Target, a PTS EIIA type-4 domain-containing protein from Calditrichota: MMRLGVVICHGKLAFELLHTVERLMGRFENLLAFSNDGVAPQTLFEQVVEAIRSRKATELLILVDLRGGNCWRIGKMLEREFEKAHVVSGVNVPMVISFITKQEHLAFEELSRTVEQDGHRGILLE
Starting binder, a nanobody whose residues are counted one by one along the chain: DVQLQESGGGLVQAGGSLRLSCAASGSSGGNLLAGWWRQAPGKEREFVARILGDYTTALADSVKGRFTISIDSAENTLALQMNRLKPEDTAVYYCFAFLDDFYWGQGTQVTVSS

Here is the predicted structure of the unmutated complex.
């Protein structure tokens, strides 16, 4: 079953998150980045759906920046469009790394919870 | 604490081959990810290759078709086979591993003469 991580953020954030991880760990084919800059919400939604369907993905972990924001709303629309999809907000580098390293080994529901947990574990007051 | 030790570097003629190895020691078993970076003089460190716990691999575009990354299960070591070496492959090569954070070694010099 094909799994896909879909990062949707304001500005260039999604692209820079993937770029940073690629510089550390190399390219991963199961990650996509999108931005809402200069794109109407319905158009962005359709672009994301087409990218997901062209890759024949059936399980989607959708990582967004601001909870309740425009990218989050696209994420919620995607949850309604696809049977197995979850949205996690507050995306950070630990979350992306967690998806990459664990997506082959965990059931989808456990993966979704683990990525959220690893995002929290990556934030420490030193 | 995890310690990584690279070996197998050296001087080789262009078109030649080298095999790098990386041994891990310390408290942790099992890596989620292991791989290689390199840094040429005066350049930024760059990704070379990585392997995941499920043995899936990725290589930088600049080394695809020439380099192969593997795990030697008998020795429990990470290996980088480097074929058809070019002068631009000259760099210090670092192995890395990711468990709960990144760990990397001290590096091994690879020099490819023209």
């Amino acid at each position: 079953m094909m799994r896909l991580g879909v990062v949707i953020c304001h500005g260039k954030l999604a692209f820079e998150l993937l770029h940073t991880v690629e510089r550390l760990m190399g390219r991963f084919e199961n990650l996509l980045a999108f931005s809402n800059d200069g794109v109407a919400p319905q158009t962005l939604f359709e672009q994301v759906v087409e990218a997901i369907r062209s890759r024949k993905a059936t399980e989607l972990l959708i990582l967004v920046d601001l909870r309740g924001g425009n990218c989050w709303r696209i994420g919620k629309m995607l949850e309604r469009e696809f049977e197995k999809a979850h949205v996690v907000s507050g995306v950070n580098v630990p979350m992306v790394i967690s998806f990459i390293t664990k997506q082959e080994h965990l059931a989808f529901e456990e993966l979704s919870r683990t990525v959220e947990q690893d995002g929290h574990r990556g934030i420490l007051l030193e | 604490d995890v310690q990584l030790q690279e070996s197998g570097g050296g001087l080789v003629q262009a078109g030649g081959s080298l095999r790098l190895s990386c041994a891990a020691s310390g408290s942790s078993g099992g890596n989620l990810l292991a791989g290689w970076w390199r840094q040429a003089p005066g350049k930024e460190r760059e990704f070379v290759a990585r392997i995941l716990g499920d043995y899936t691999t990725a290589l930088a575009d600049s080394v695809k078709g020439r380099f192969t990354i593997s795990i030697d299960s008998a020795e429990n070591t990470l290996a980088l086979q480097m074929n058809r070496l070019k002068p631009e492959d000259t760099a210090v090569y670092y192995c890395f591993a990711f468990l709960d954070d990144f760990y990397w070694g001290q590096g091994t010099q690879v020099t490819v003469s023209s």

No binding effect described here has been measured: the structures and the outcomes alike are computational predictions.

### L to F at position 33

L33 sits in CDR1 of the binder. Does a larger, aromatic side chain help there? The calculation strongly disfavors this mutant. In the template, L33 rests against the target's M25. With F33 the model settles on no reliable pose, so there are no new contacts to read. The added bulk may simply not fit, though that is an inference.

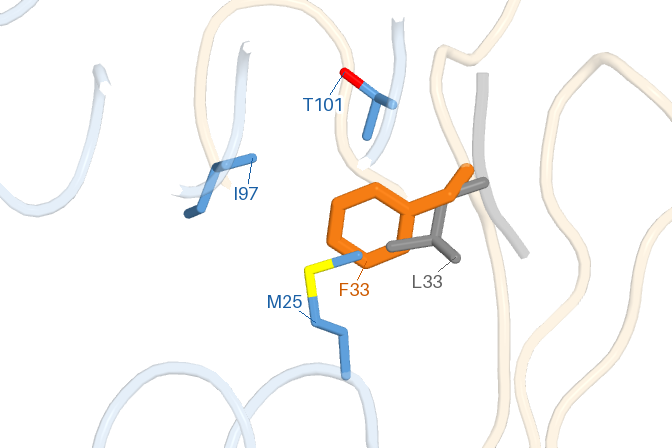
L to F at position 33, with the old side chain in gray, the new one in orange and the target's M25, I97 and T101 in blue. These views use one predicted model apiece and draw its polar contacts as dashes; the description keeps to bonds found in a majority of the models.

### F to L at position 96

What if F96, in CDR3, gives up its aromatic ring for the smaller L? Predicted affinity decreases sharply, and the template stays as it is. F96 only grazes the target's L24, so the lost contact looks too small to account for the drop. The mutant's pose is also too uncertain to interpret, which leaves the cause open.

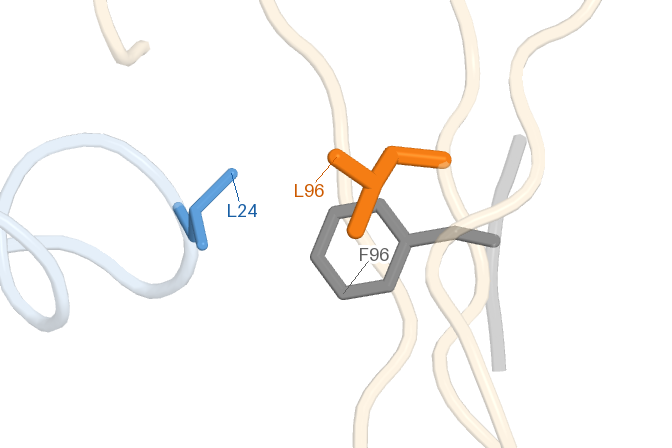
F to L at position 96, shown with the target's L24.

### L to V at position 52

L52 belongs to CDR2. Can the shorter V do its job? The replacement is predicted to be deleterious, plainly though not drastically. L52 lies against the target's F28, whereas V52 loses that contact and only brushes T101. Nearby, the binder's D54 also moves out of contact with E104. The shorter side chain probably reaches less of the target's surface.

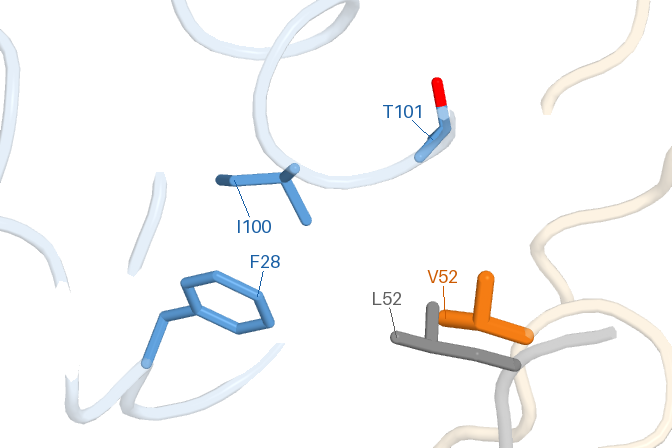
L to V at position 52, beside the target's F28, I100 and T101.

### L to M at position 52

Now the same position receives M, which is long, flexible and still hydrophobic. Is that any different? It is: the mutant is superior by the score, and M52 is carried into the template. M52 touches F28, I100 and T101 lightly, where L52 leaned on F28 alone. F102 in CDR3 also gains contact with the target's L24. A longer side chain that can reach several neighbors is a likely reason.

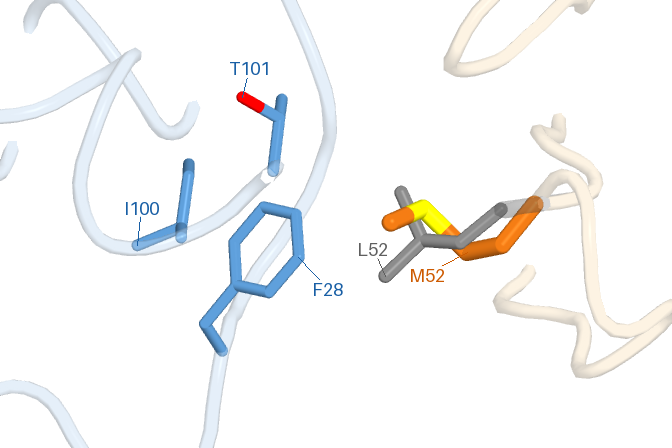
L to M at position 52, with the target's F28, I100 and T101.

### L to A at position 33

Back in CDR1, what happens when L33 is cut down to the small A? The calculation favors it, and the template now holds A33 as well as M52. A33 itself makes only slight contact with M25, less than L33 did. The gain appears next door, where M52 now lies against both M25 and T101. Perhaps the smaller residue leaves room for M52.

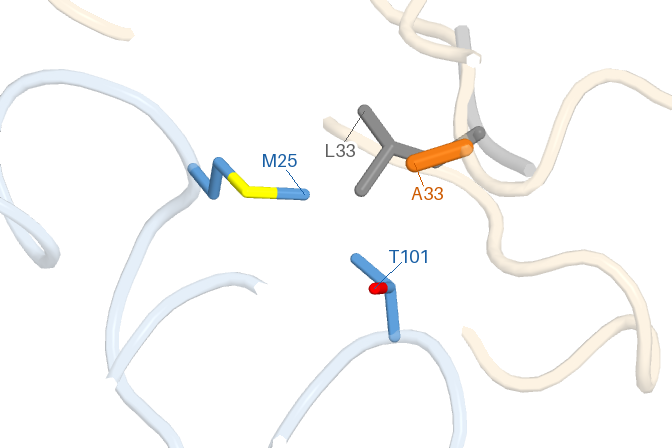
L to A at position 33, near the target's M25 and T101.

### M to L at position 52, A to G at position 58, F to Y at position 98

Three replacements arrive together, two in CDR2 and one in CDR3. Do they add up to a change? They are predicted to be neutral as a set, so the template is kept. L52 holds F28 but loses M25 and T101; G58 gives up a faint contact with R27; Y98 keeps I97 but not T101. Since the edits came together, small gains and losses could be hidden within the tie.

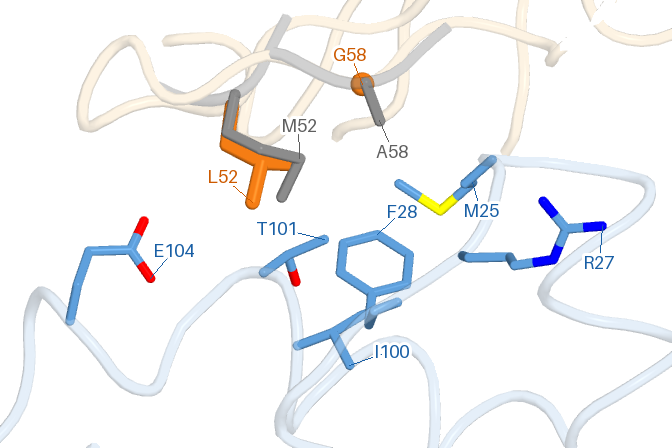
M to L at position 52 and A to G at position 58, among the target's M25, R27, F28, I100, T101 and E104.

### R to Y at position 50

R50 is a charged CDR2 residue. Could the aromatic, uncharged Y stand in for it? Predicted affinity falls steeply. In the template, R50's side chain hydrogen-bonds to the backbone of the target's M25 and R27, and it also rests against F28. The Y50 mutant has no dependable pose, so what replaces those contacts is unknown. Losing the hydrogen bonds is a plausible cost.

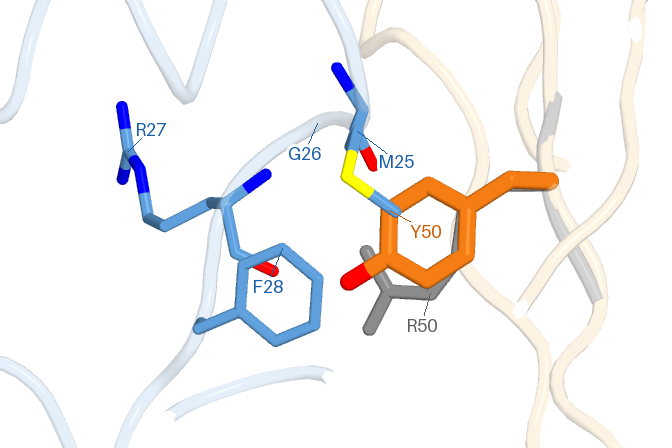
R to Y at position 50, laid onto the earlier design's pose, with the target's M25, G26, R27 and F28.

### F to R at position 102

Would a positive charge serve at F102, in CDR3? By the score this mutant is far inferior. F102 lies against the target's L24 and M25; R102 keeps L24 and hydrogen-bonds to the backbone of R23, but the whole pose shifts. In the move, the binder's E44 loses its salt bridge with R23, and W37 loses its hydrogen bond to the backbone of L24. Placing a positive charge near the target's R23 is probably unhelpful too.

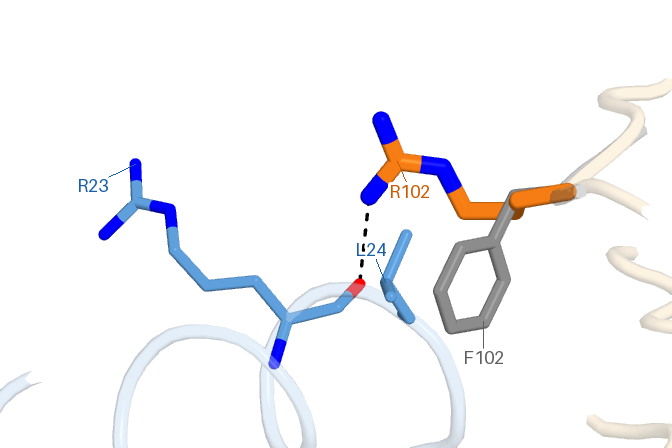
F to R at position 102, with the old binder laid onto the new pose, beside the target's R23 and L24.

### G to S at position 29, L to D at position 32, D to S at position 54

Two CDR1 replacements and one in CDR2 are tried at once. Does this more polar mutant bind better on paper? No, it is predicted to be deleterious, and the template stands. D32 keeps T101 but loses contact with K102, while the binder's D100 forms a salt bridge with K102. S54 removes a negative charge that sat near the target's E104, yet makes no steady contact of its own. S29 touches nothing before or after. Which edit does the harm cannot be told.

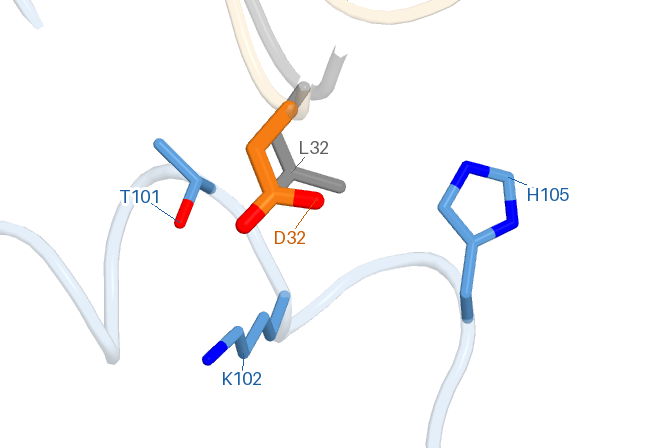
L to D at position 32, with the target's T101, K102 and H105.

### R to K at position 50

K is also long and positively charged. Is that enough to replace R50? The calculation says no, and the penalty is large. The template's R50 hydrogen-bonds to the backbone of M25 and R27, and K50 yields no trustworthy pose in which to look for an equivalent. Positive charge alone, it seems, does not meet the need here.

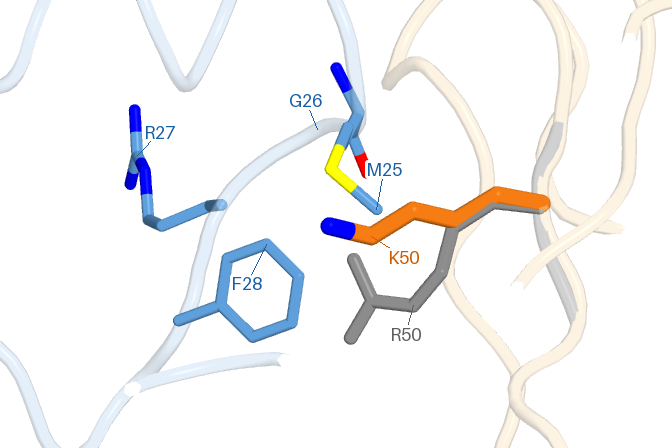
R to K at position 50, laid onto the earlier design's pose, with the target's M25, G26, R27 and F28.

### A to T at position 33, F to N at position 96, F to I at position 98

What becomes of a mutant with one change in CDR1 and two aromatic residues removed from CDR3? It is strongly disfavored by the calculation. The template's F98 rests against I97 and T101, while A33 and F96 touch M25 and L24 only slightly. With no settled pose for the mutant, the blame cannot be divided, although losing two aromatic rings at once may well matter.

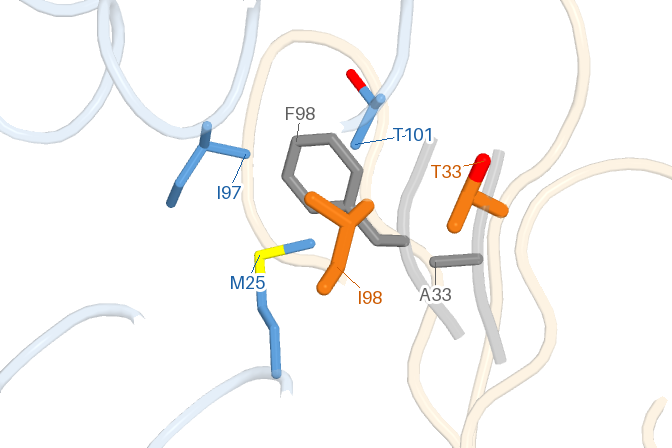
F to I at position 98 and A to T at position 33, near the target's M25, I97 and T101.

### L to G at position 99

L99 is in CDR3 and has no steady contact with the target. Is it therefore free to become G? Far from it: predicted affinity drops heavily. G99 touches nothing on the target either. Elsewhere, M52 loses M25, while R50 gains M25 and W37 gains L24. These contacts don't explain so large a loss. G is unusually flexible, so the loop's shape may suffer, but that is a guess.

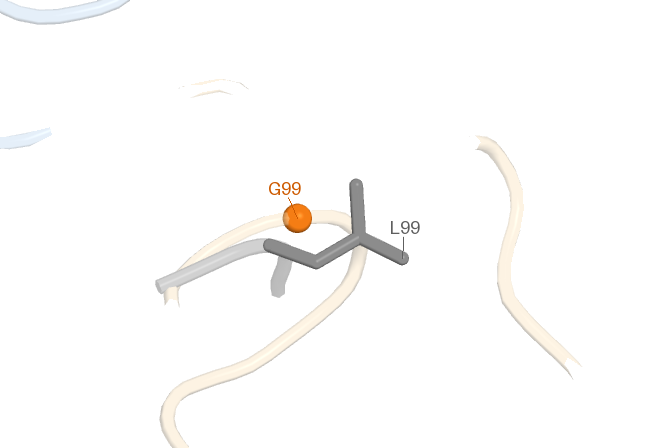
L to G at position 99, where no target residue is close enough to be drawn.

### R to V at position 50

Can a small hydrophobic residue take over from R50? This replacement, too, is far inferior by the score. V has no polar side-chain group, so it cannot make R50's hydrogen bonds to the backbone of M25 and R27. The model offers no reliable pose to show what V50 does instead.

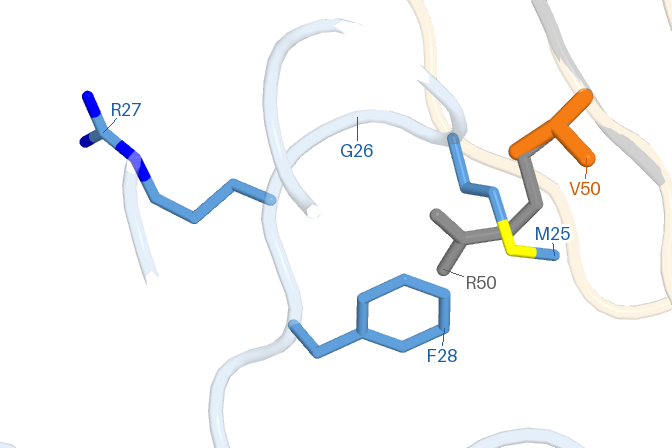
R to V at position 50, laid onto the earlier design's pose, with the target's M25, G26, R27 and F28.

### N to F at position 31

N31, in CDR1, has no steady contact with the target. Does a large aromatic side chain find one? It doesn't, and the mutant is predicted to be neutral. F31 remains without a steady partner, which fits the absence of any clear effect. The template is unchanged.

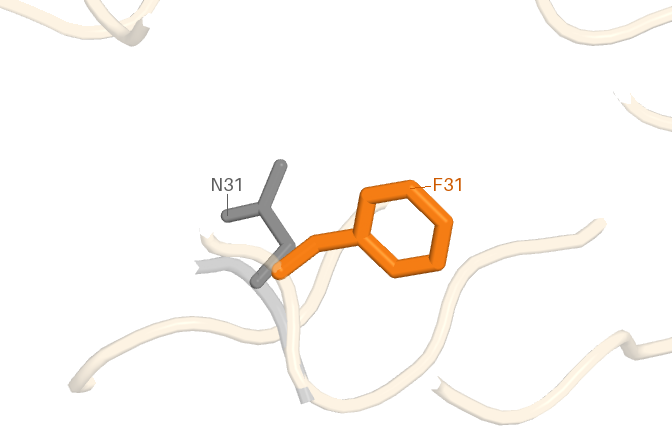
N to F at position 31, where no target residue is close enough to be drawn.

### L to D at position 32, G to S at position 53, D to S at position 54

D32 and S54 return, this time with S53 beside them in CDR2. Does the new company matter? The score hardly moves, so the template stays. S54 now hydrogen-bonds to the target's E104, and S53 lightly touches H105. Against that, D32 again loses K102, and M52 loses M25. Gains in CDR2 may be offset by losses elsewhere, but the set doesn't separate them.

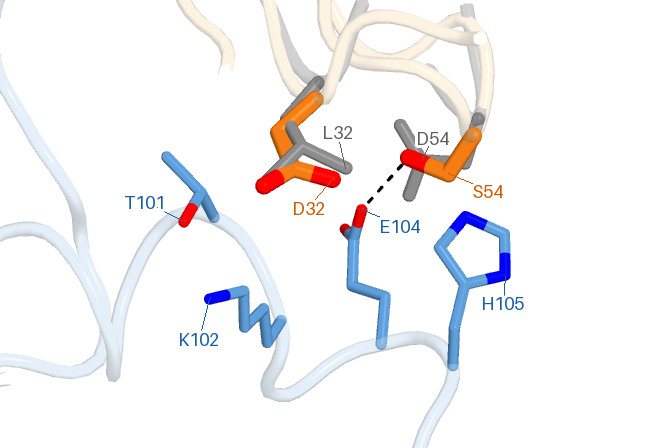
L to D at position 32 and D to S at position 54, with the target's T101, K102, E104 and H105.

### L to Y at position 32, F to V at position 98, F to Y at position 102

How does a mutant fare with Y in CDR1 and two altered CDR3 aromatics? Very poorly: it is predicted to be strongly deleterious. Y32 keeps T101 and K102 and adds H105, but V98 loses I97, and Y102 trades L24 and M25 for I97. M52 loses M25 as well. New contacts made by E44 and F47 around R23 and L24 don't rescue it. The reduced hydrophobic contact from CDR3 is a possible cause.

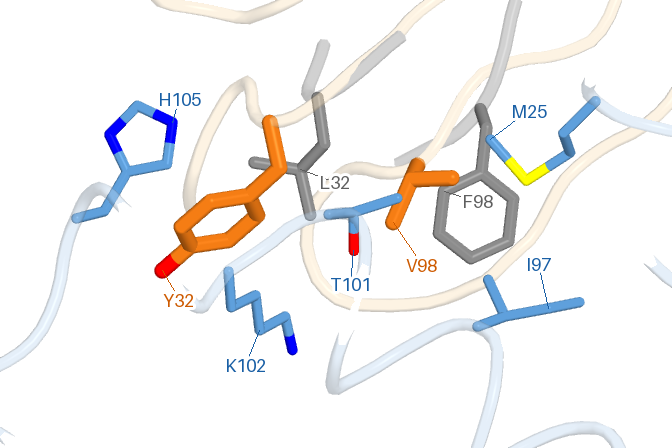
L to Y at position 32 and F to V at position 98, among the target's M25, I97, T101, K102 and H105.

### G to S at position 53, D to S at position 54, A to G at position 58

Here the two CDR2 serines appear with L32 left in place and G at position 58. Is the combination worth keeping? It is favored by the calculation, and all three replacements join the template. S53 hydrogen-bonds to H105 and S54 to E104, where D54 had placed one negative charge near another. G58 gives up a faint contact with R27. Relief of that repulsion probably helps, but the three edits share the credit.

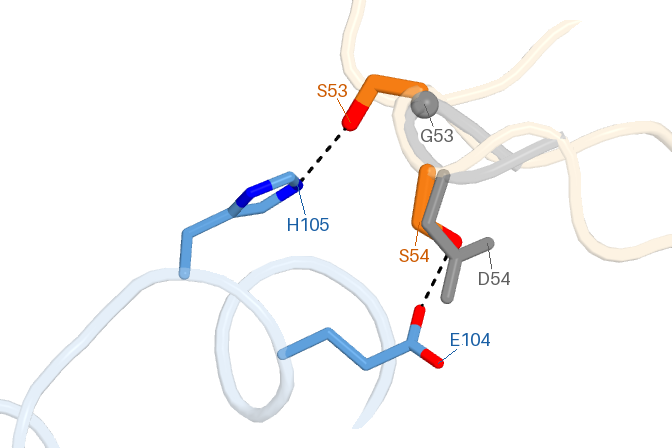
D to S at position 54 and G to S at position 53, with the target's E104 and H105.

### M to Y at position 52

Would an aromatic residue improve on M52? The mutant is far inferior by the score, so M52 stays. M52 lies against M25, F28 and T101, while Y52 leaves the model without a dependable pose. A rigid ring may be harder to accommodate here than M's flexible chain.

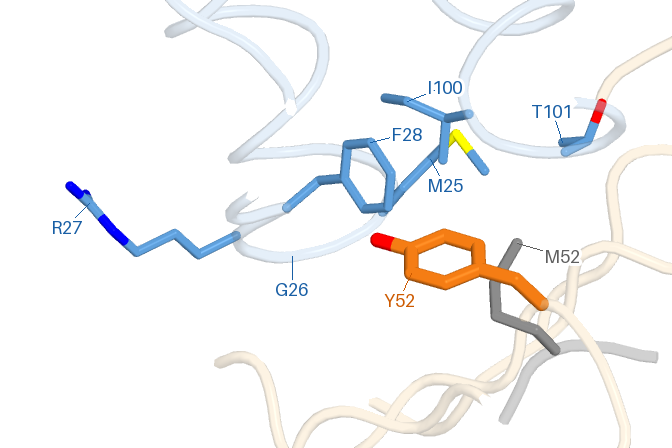
M to Y at position 52, with the target's M25, G26, R27, F28, I100 and T101.

### The best design

The overall best is the mutant that brought in S53, S54 and G58, on top of M52 and A33. It is predicted to be far superior to the starting binder.

Best design: DVQLQESGGGLVQAGGSLRLSCAASGSSGGNLAAGWWRQAPGKEREFVARIMSSYTTGLADSVKGRFTISIDSAENTLALQMNRLKPEDTAVYYCFAFLDDFYWGQGTQVTVSS

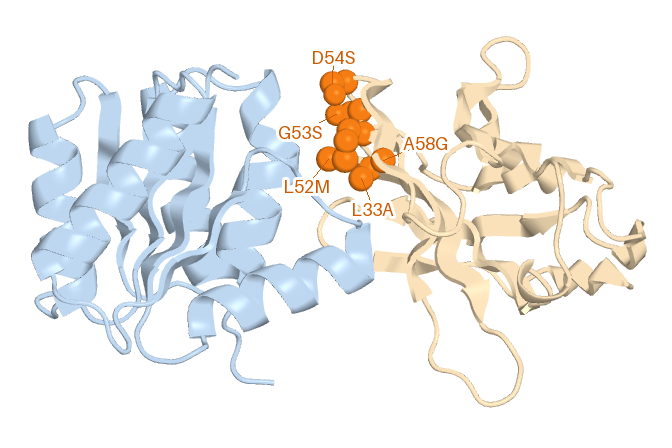
The whole final complex, with the target in pale blue, the binder in pale orange and the side chains that differ from the start as orange spheres.

### What this target asks of a binder

The predictions favor a hydrophobic center with well-placed polar contacts around it. Position 52 wants a long, flexible, hydrophobic side chain: M beats L in the direct comparison, while V and Y fall short. Position 33 favors the small A; F fares badly, and T does so only in a mixed set.

Position 50 should stay R, since Y, K and V all fail badly. In CDR3, keep F102 against L24 and M25, and F96 despite its slight contact. F98 lies against I97 and T101; Y was tolerated there within a neutral set, whereas I and V appeared only in sets that did poorly. L99 also deserves keeping, for reasons the contacts don't show.

Near E104 and H105, small polar residues such as S53 and S54 look suitable, and a negative charge facing E104 is best avoided. That advice is tentative, because S54 came out worse, neutral or better depending on its companions. L32, beside T101 and K102, is also best kept, though its replacements were never tested alone.

The framework contributes as well: E44 pairs with the target's R23, D61 pairs with R27, and W37 hydrogen-bonds to the backbone of L24. None of these three was varied, so their importance is inferred from the modelled contacts alone.